# Side-chain requirements of a nanobody designed against a Bacillaceae sulfurtransferase

A tyrosine projecting from a β-strand marked the site examined on this Bacillaceae sulfurtransferase. Serines flanked it, and nearby helices supplied further tyrosines and a glutamate.

Target sequence: MFIYTVSAIGAGLLYMLYKRYVPVLGVPCREDFSDQLDSNDILLDIRDYNVASKNPINGSYSIPAAYLLRYMEEIPGKQVHIVASDRLEKNWAIRVLRKKGYRVIGYSLAGCGCQ

Starting nanobody: EVQLVESGGGLVQPGGSLTLSCAASGFTFRVHIMAWYRQAPGKKRELVAGITPVGRTDYMDSVKGRFTISRDNAKNSVYLQMNSLRAEDTAVYYCAATQFPLPRDDLDFYYWGQGTLVTVSS

Folding the sequences together gives this model.
């Protein structure tokens, strides 16, 4: 009994980590986003508010990842390029946006590029 | 260079109407929240109306039903239609823009116009 309970908890934790870290398919990393976006594409900055306000990205619409579910309908278009601080937030944001019918055409990681 | 240029202010009698315009340049207008603020002499600057990139509007209570904010993304312009004007509406009206759609009290994140004076007097 105890071994099966510990194993079930462990499997649940691994599944949650898997969902959190698995890369989303079909979204390229693009460092040259400002020159490649169409006039109808949205540059969506999901970095934390304090980071984005100190170093604003020209032409971006800034919704921190923590508020994305609440404010997603304020995004003024359906095709988005994401600027994120790290891969965990980027992966989560892409899944959430796709579930709501947004097309994520690319992403950038601020400060570290496309590794 | 960011520019917000207001026009349409003037002297109007109580009950009258006035349309303010704001022409914007130097930033990506379609992703900015646009707003009108006003400041009467000796008072703090206050939000009058705001409009999001998707067209959602919000108004201060005292102007609701009398003022209408609108935007034209093709002309990079925002407008404030003011009807049924009252003496208390007398102020300098400012056009403002921000790329940060979350509610904030910190006005440092806004671009500001020079203001246009609206005077409501008989």
């Amino acid at each position: 009994m105890f071994i099966y309970t510990v194993s079930a908890i462990g499997a649940g934790l691994l599944y949650m980590l898997y969902k959190r870290y698995v890369p989303v398919l079909g979204v390229p990393c693009r460092e040259d986003f400002s020159d490649q976006l169409d006039s109808n594409d949205i540059l969506l900055d999901i970095r934390d508010y304090n980071v984005a306000s100190k170093n604003p990205i020209n032409g971006s619409y800034s919704i921190p990842a923590a508020y994305l579910l609440r404010y997603m309908e304020e995004i003024p278009g359906k095709q988005v390029h994401i600027v994120a601080s790290d891969r965990l937030e980027k992966n989560w944001a892409i899944r959430v946006l796709r579930k709501k019918g947004y097309r994520v055409i690319g992403y950038s990681l601020a400060g570290c590029g496309c590794q | 260079e960011v520019q917000l240029v207001e026009s349409g202010g003037g002297l109007v009698q109580p009950g009258g109407s006035l349309t303010l315009s704001c022409a914007a340049s130097g930033f990506t207008f379609r992703v900015h929240i646009m707003a009108w603020y006003r400041q009467a002499p000796g008072k703090k600057r206050e939000l009058v109306a705001g409009i999001t990139p998707v067209g959602r509007t919000d108004y201060m209570d005292s102007v609701k039903g009398r003022f209408t904010i609108s935007r034209d993304n093709a002309k990079n312009s925002v407008y404030l239609q003011m009807n049924s004007l009252r003496a208390e509406d007398t102020a300098v009206y400012y056009c403002a823009a921000t790329q940060f759609p979350l509610p904030r009290d910190d006005l440092d994140f806004y671009y500001w116009g020079q203001g246009t004076l609206v005077t409501v007097s008989s």

All structures and effects on binding were computed, and none was tested experimentally. Residues were numbered sequentially along each chain, not by an antibody scheme. Each design introduced substitutions into the best nanobody so far, termed the incumbent.

## 1. p.Val31Thr, p.Phe100Arg and p.Pro101Leu

Predicted binding after p.Val31Thr, p.Phe100Arg and p.Pro101Leu was better than that of the starting nanobody. In CDR1, Thr31 kept valine's contact with target Tyr61 and added Ile42. In CDR3, Arg100 retained only target Tyr49 from a patch that had included Ala52, Ser53 and Ser62.

Whereas binder Pro101 had touched only target Tyr61, leucine also reached Ile63, Tyr71 and Glu74 and formed a backbone hydrogen bond with Ser62. Its longer side chain and free backbone NH plausibly suited this strand, although no substitution could be credited separately. All three were carried forward.

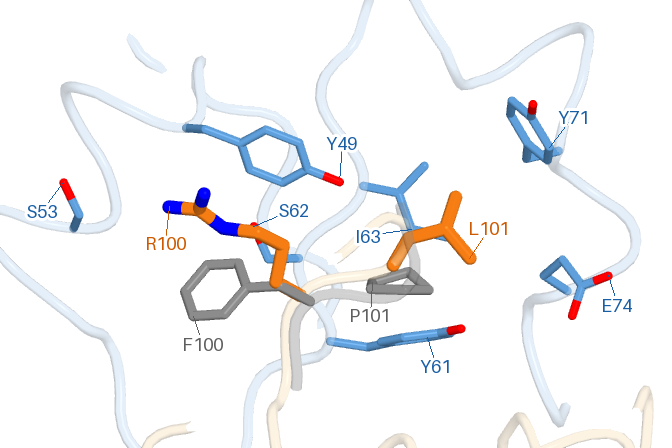
Substitutions p.Pro101Leu and p.Phe100Arg, with old side chains gray, new ones orange and target residues, including Tyr49, Tyr61 and Tyr71, blue. These views use one predicted model apiece and draw its polar contacts as dashes; the text counts only contacts that most of the models share.

## 2. p.Arg30Ser

With p.Arg30Ser, predicted binding weakened sharply. The CDR1 arginine had hydrogen-bonded to the backbone of target Ser39 and Asp41 and rested against Asn40. Serine, probably too short to reach that loop, bonded through its backbone to target Tyr61 instead. Binder Thr52 and Val54 also lost hold of target Glu74, and the incumbent stood.

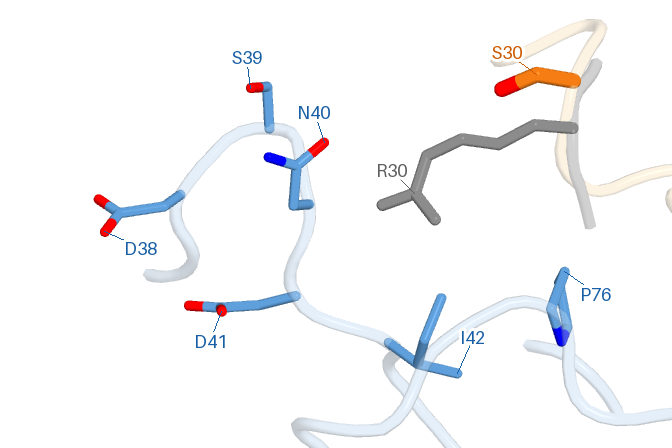
Substitution p.Arg30Ser beside target Ser39, Asn40 and Asp41.

## 3. p.Thr31Tyr, p.Gln99Ile and p.Arg100Met

The variant carrying p.Thr31Tyr, p.Gln99Ile and p.Arg100Met was predicted to bind far less tightly than the incumbent. It could not be placed reliably on the target. Binder Gln99 had hydrogen-bonded to target Ile57 and Ser60, which an isoleucine side chain cannot do, but added bulk at position 31 or the lost charge at 100 may also have contributed.

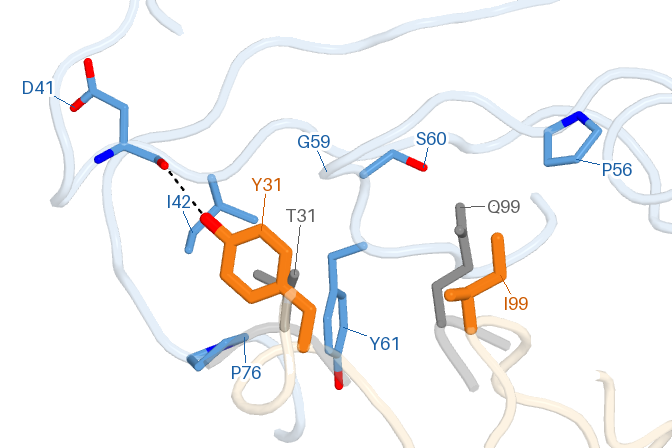
Substitutions p.Thr31Tyr and p.Gln99Ile with target Ile42, Ser60 and Tyr61.

## 4. p.Thr52Ser

Put simply, p.Thr52Ser was expected to make the nanobody stick less tightly. The CDR2 threonine had hydrogen-bonded to target Glu74, whereas serine made no lasting contact, and binder Arg30 released its target loop. Since both side chains carry a hydroxyl, threonine's methyl group may have helped to orient it.

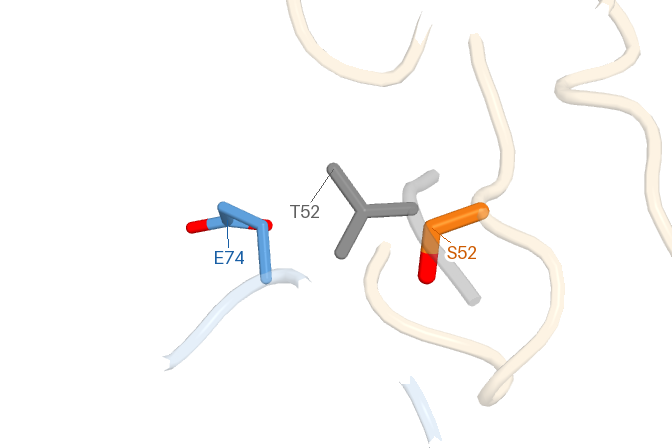
Substitution p.Thr52Ser near target Glu74.

## 5. p.Gln99Asn

Modelled binding after p.Gln99Asn was better than that of the incumbent. The shorter CDR3 amide gave up a hydrogen bond to the backbone of target Ile57 while preserving the bonds to Ser60 and the backbone pairing with Ser62. The contacts alone did not explain the gain, although a less flexible side chain may have cost less to immobilize. Asn99 was carried forward.

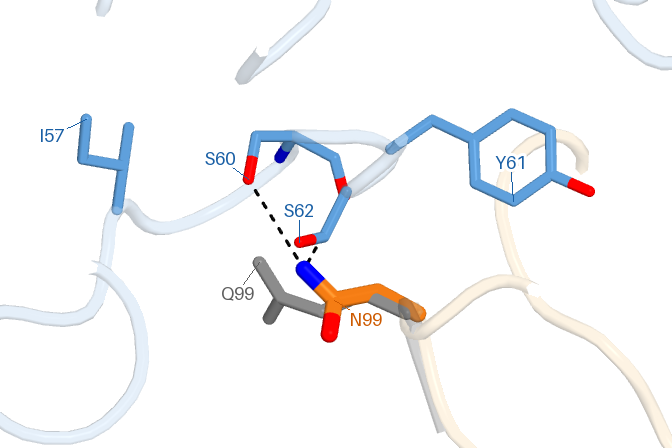
Substitution p.Gln99Asn with target Ile57, Ser60, Tyr61 and Ser62.

## 6. p.Leu102Lys

With p.Leu102Lys, computed binding weakened greatly. Leucine had lain against target Tyr67 and Tyr71, but lysine kept only Tyr71. The nanobody shifted, and its Arg30 lost contact with the target loop. A charged, flexible side chain probably suited this aromatic patch poorly.

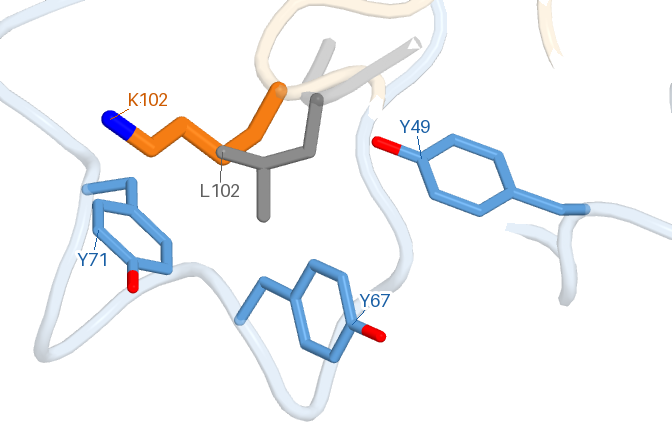
Substitution p.Leu102Lys among target Tyr49, Tyr67 and Tyr71.

## 7. p.Arg30Ser, p.Thr52Tyr and p.Pro53Ile

The complex formed after p.Arg30Ser, p.Thr52Tyr and p.Pro53Ile was predicted to be much weaker than the incumbent's. No dependable binding geometry emerged. Serine at position 30 had already proved costly alone, and the CDR2 changes may additionally have disturbed threonine's bond to target Glu74 and proline's fit against target Tyr61 and Pro76.

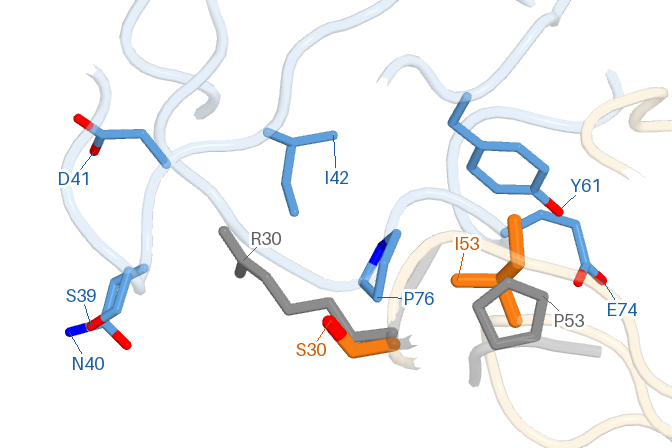
Substitutions p.Arg30Ser and p.Pro53Ile laid onto the incumbent's pose, with target Asn40, Tyr61 and Pro76.

## 8. p.Thr31Leu, p.Leu101Tyr and p.Leu102Phe

Together, p.Thr31Leu, p.Leu101Tyr and p.Leu102Phe made the modelled nanobody stick far less tightly. Binder Leu31 touched target Ile42 instead of Tyr61. Binder Tyr101 kept its backbone bonds but lost target Tyr61 and Ile63, while Phe102 exchanged target Tyr71 for Tyr49. The larger side chains apparently fitted less well, though their effects were not separable.

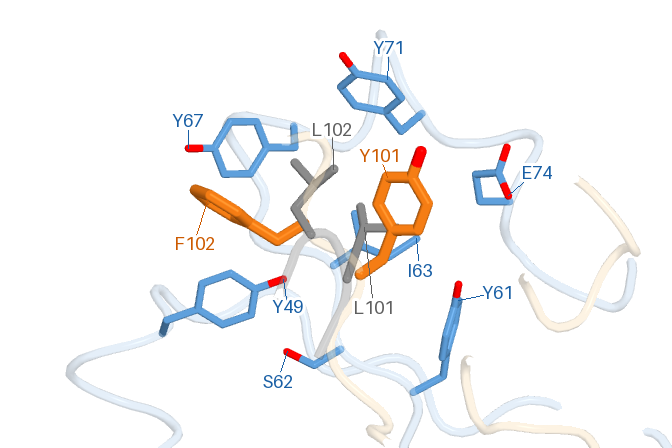
Substitutions p.Leu101Tyr and p.Leu102Phe with target Tyr49, Tyr61, Ile63, Tyr67 and Tyr71.

## 9. p.Leu107Glu

Predicted binding after p.Leu107Glu was on par with that of the incumbent. Neither residue at this CDR3 position engaged the target consistently, which probably explained the tolerance of a new charge. The incumbent was retained.

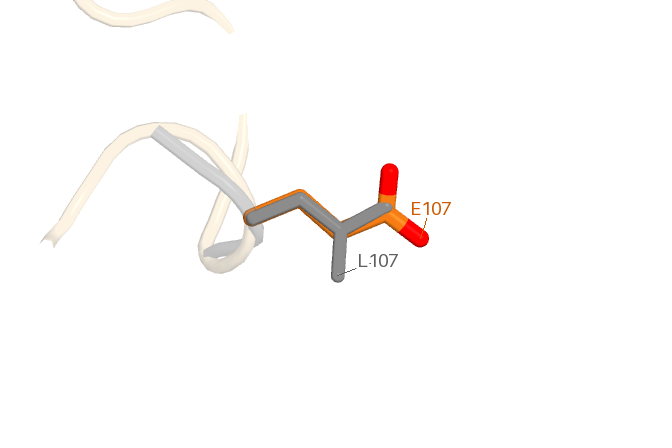
Substitution p.Leu107Glu, with no target residue near enough to be drawn.

## 10. p.Arg100Ser, p.Leu101Ile and p.Leu102Met

With p.Arg100Ser, p.Leu101Ile and p.Leu102Met, modelled binding weakened. Serine only grazed target Tyr49, where arginine had packed, and isoleucine lost target Tyr61, although methionine preserved contact with Tyr67 and Tyr71. New contacts from binder Arg104 and Asp108 to target Tyr49 apparently did not compensate for the reduced packing.

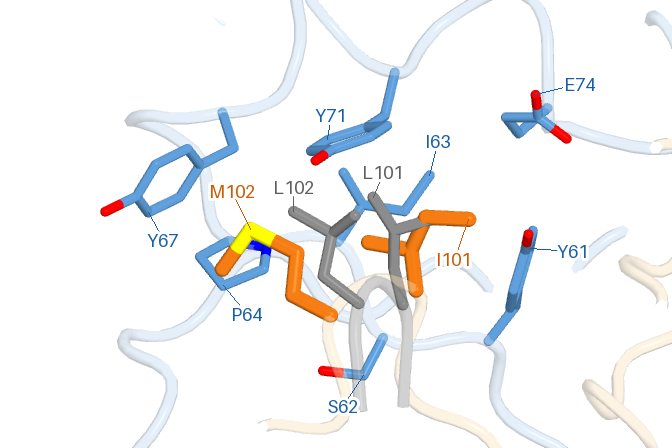
Substitutions p.Leu101Ile and p.Leu102Met with target Tyr61, Ile63, Tyr67 and Tyr71.

## 11. p.Arg104Glu

The p.Arg104Glu variant was predicted to bind much less tightly than the incumbent. Neither side chain made a persistent target contact, yet binder Leu102 lost its packing against target Tyr67. An indirect effect on CDR3 was possible, but the contacts left the size of the loss unexplained.

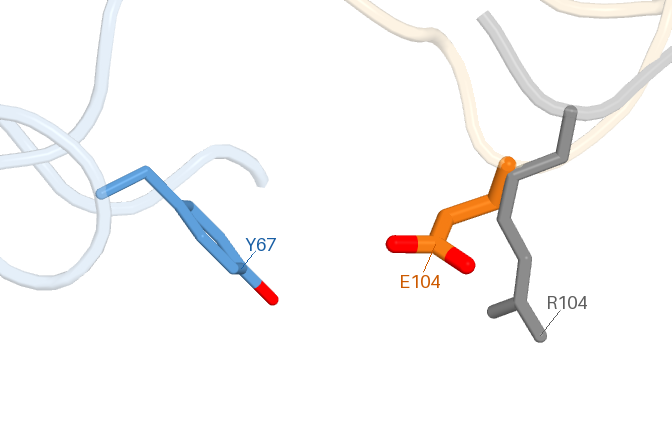
Substitution p.Arg104Glu with target Tyr67.

## 12. p.Arg56Asn, p.Asn99Asp and p.Leu101Tyr

In short, p.Arg56Asn, p.Asn99Asp and p.Leu101Tyr were expected to loosen the nanobody's hold greatly. Its placement was uncertain. The substitutions removed the charge that had paired with target Glu74, withdrew a hydrogen-bond donor beside target Ser60 and enlarged a closely packed leucine, any of which could have contributed.

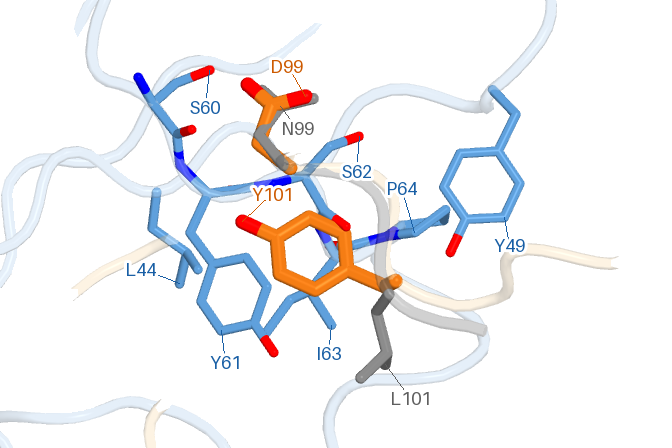
Substitutions p.Leu101Tyr and p.Asn99Asp superimposed on the incumbent's pose, with target Ser60, Tyr61, Ser62 and Ile63.

## 13. p.Thr31Ser, p.Pro53Glu and p.Arg100Tyr

Computed binding after p.Thr31Ser, p.Pro53Glu and p.Arg100Tyr was far worse than that of the incumbent. The model settled on no trustworthy arrangement. Binder Pro53 had rested on target Tyr61 and Pro76, a largely nonpolar surface near Glu74 that would probably disfavor glutamate. The other substitutions may also have disrupted packing on target Tyr61 and Tyr49.

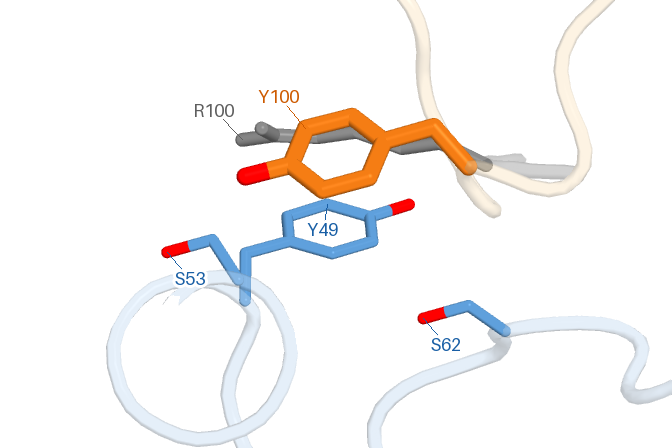
Substitution p.Arg100Tyr laid onto the incumbent's pose, with target Tyr49, Ser53 and Ser62.

## 14. p.Leu101Ile

With p.Leu101Ile, predicted binding weakened. Isoleucine retained all of leucine's partners, and binder Leu102 gained a backbone hydrogen bond to target Tyr49, so the contacts did not account for the decline. Branching closer to the backbone may have made the fit less comfortable.

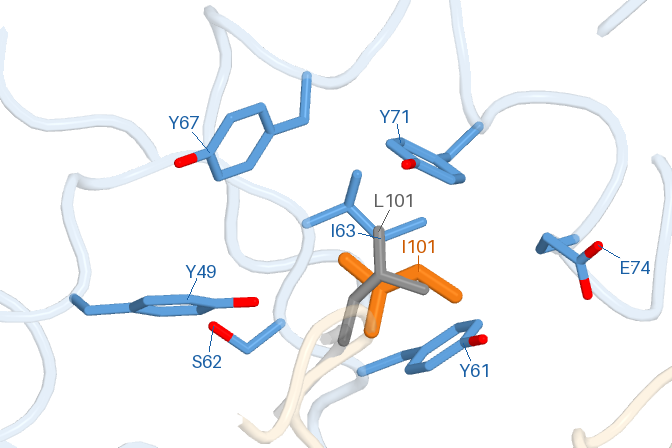
Substitution p.Leu101Ile with target Tyr61, Ile63, Tyr71 and Glu74.

## 15. p.Arg56Tyr

The complex with the p.Arg56Tyr variant was predicted to be far weaker than the incumbent's. The CDR2 arginine had packed against target Glu74 and formed a salt bridge with it, whereas the tyrosine variant could not be positioned with confidence. Loss of the complementary charge was the likeliest cause.

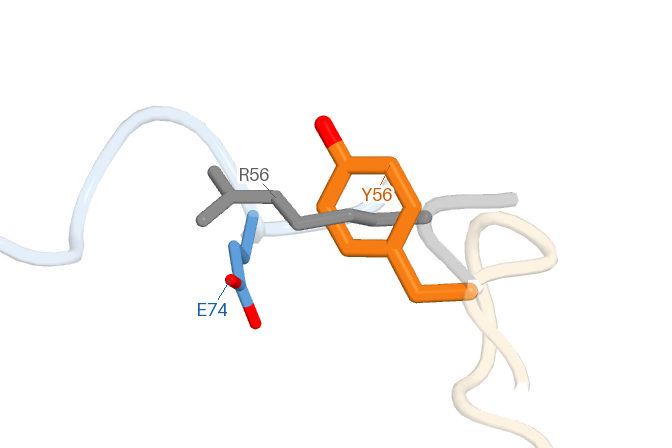
Substitution p.Arg56Tyr with target Glu74.

## 16. p.Ile33Val, p.Arg104Glu and p.Leu107Glu

Taken together, p.Ile33Val, p.Arg104Glu and p.Leu107Glu were predicted to make the nanobody stick more tightly. Binder Ile33 had only brushed target Tyr61, and none of the new residues held a steady contact, although binder Leu102 gained a backbone hydrogen bond to target Tyr49. The contacts offered no clear explanation. Alone, p.Arg104Glu had been strongly unfavorable and p.Leu107Glu neutral, while p.Ile33Val was never isolated, so the gain could be assigned only to the combination. All three were kept.

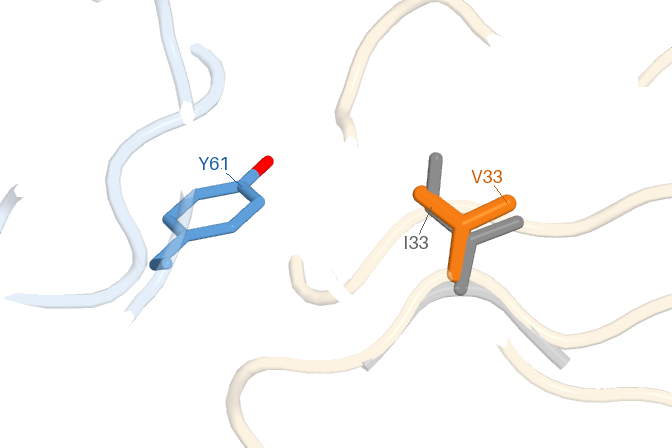
Substitution p.Ile33Val near target Tyr61.

## The resulting nanobody and the preferences of the site

Design 16 was the best overall, with a confidently modelled interface and far better predicted binding than the starting nanobody. It carried p.Val31Thr, p.Ile33Val, p.Gln99Asn, p.Phe100Arg, p.Pro101Leu, p.Arg104Glu and p.Leu107Glu.

Final sequence: EVQLVESGGGLVQPGGSLTLSCAASGFTFRTHVMAWYRQAPGKKRELVAGITPVGRTDYMDSVKGRFTISRDNAKNSVYLQMNSLRAEDTAVYYCAATNRLLPEDDEDFYYWGQGTLVTVSS

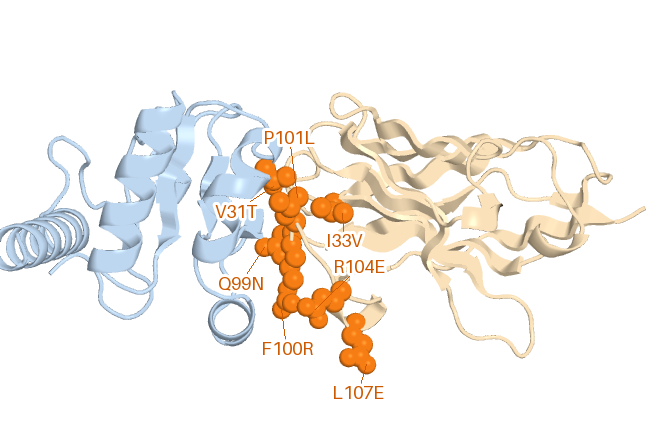
The final complex, with the target pale blue, the nanobody pale orange and side chains that differ from the start as orange spheres.

The predictions favored a CDR3 that paired its backbone with target Ser62 and offered a short amide, Asn99, to target Ser60. Leucine was preferred at binder position 101, against target Tyr61, Ile63 and Tyr71, and at 102, against target Tyr67 and Tyr71. Around this core, binder Arg30 reached the backbone of the target's Ser39–Asp41 loop, while binder Thr52 and Arg56 supplied a hydroxyl and a positive charge to target Glu74. Binder Thr31, Pro53, Val54 and Arg100 completed the packing, although none was varied alone.

The predictions disfavored serine at binder positions 30 and 52, tyrosine in place of the charge at 56, isoleucine at 101, lysine at 102, and the combinations that put aromatic rings at 101 or 102. Glutamate at 104 was favored only together with the changes at 33 and 107, so even a position without steady target contact had to be judged in its sequence context.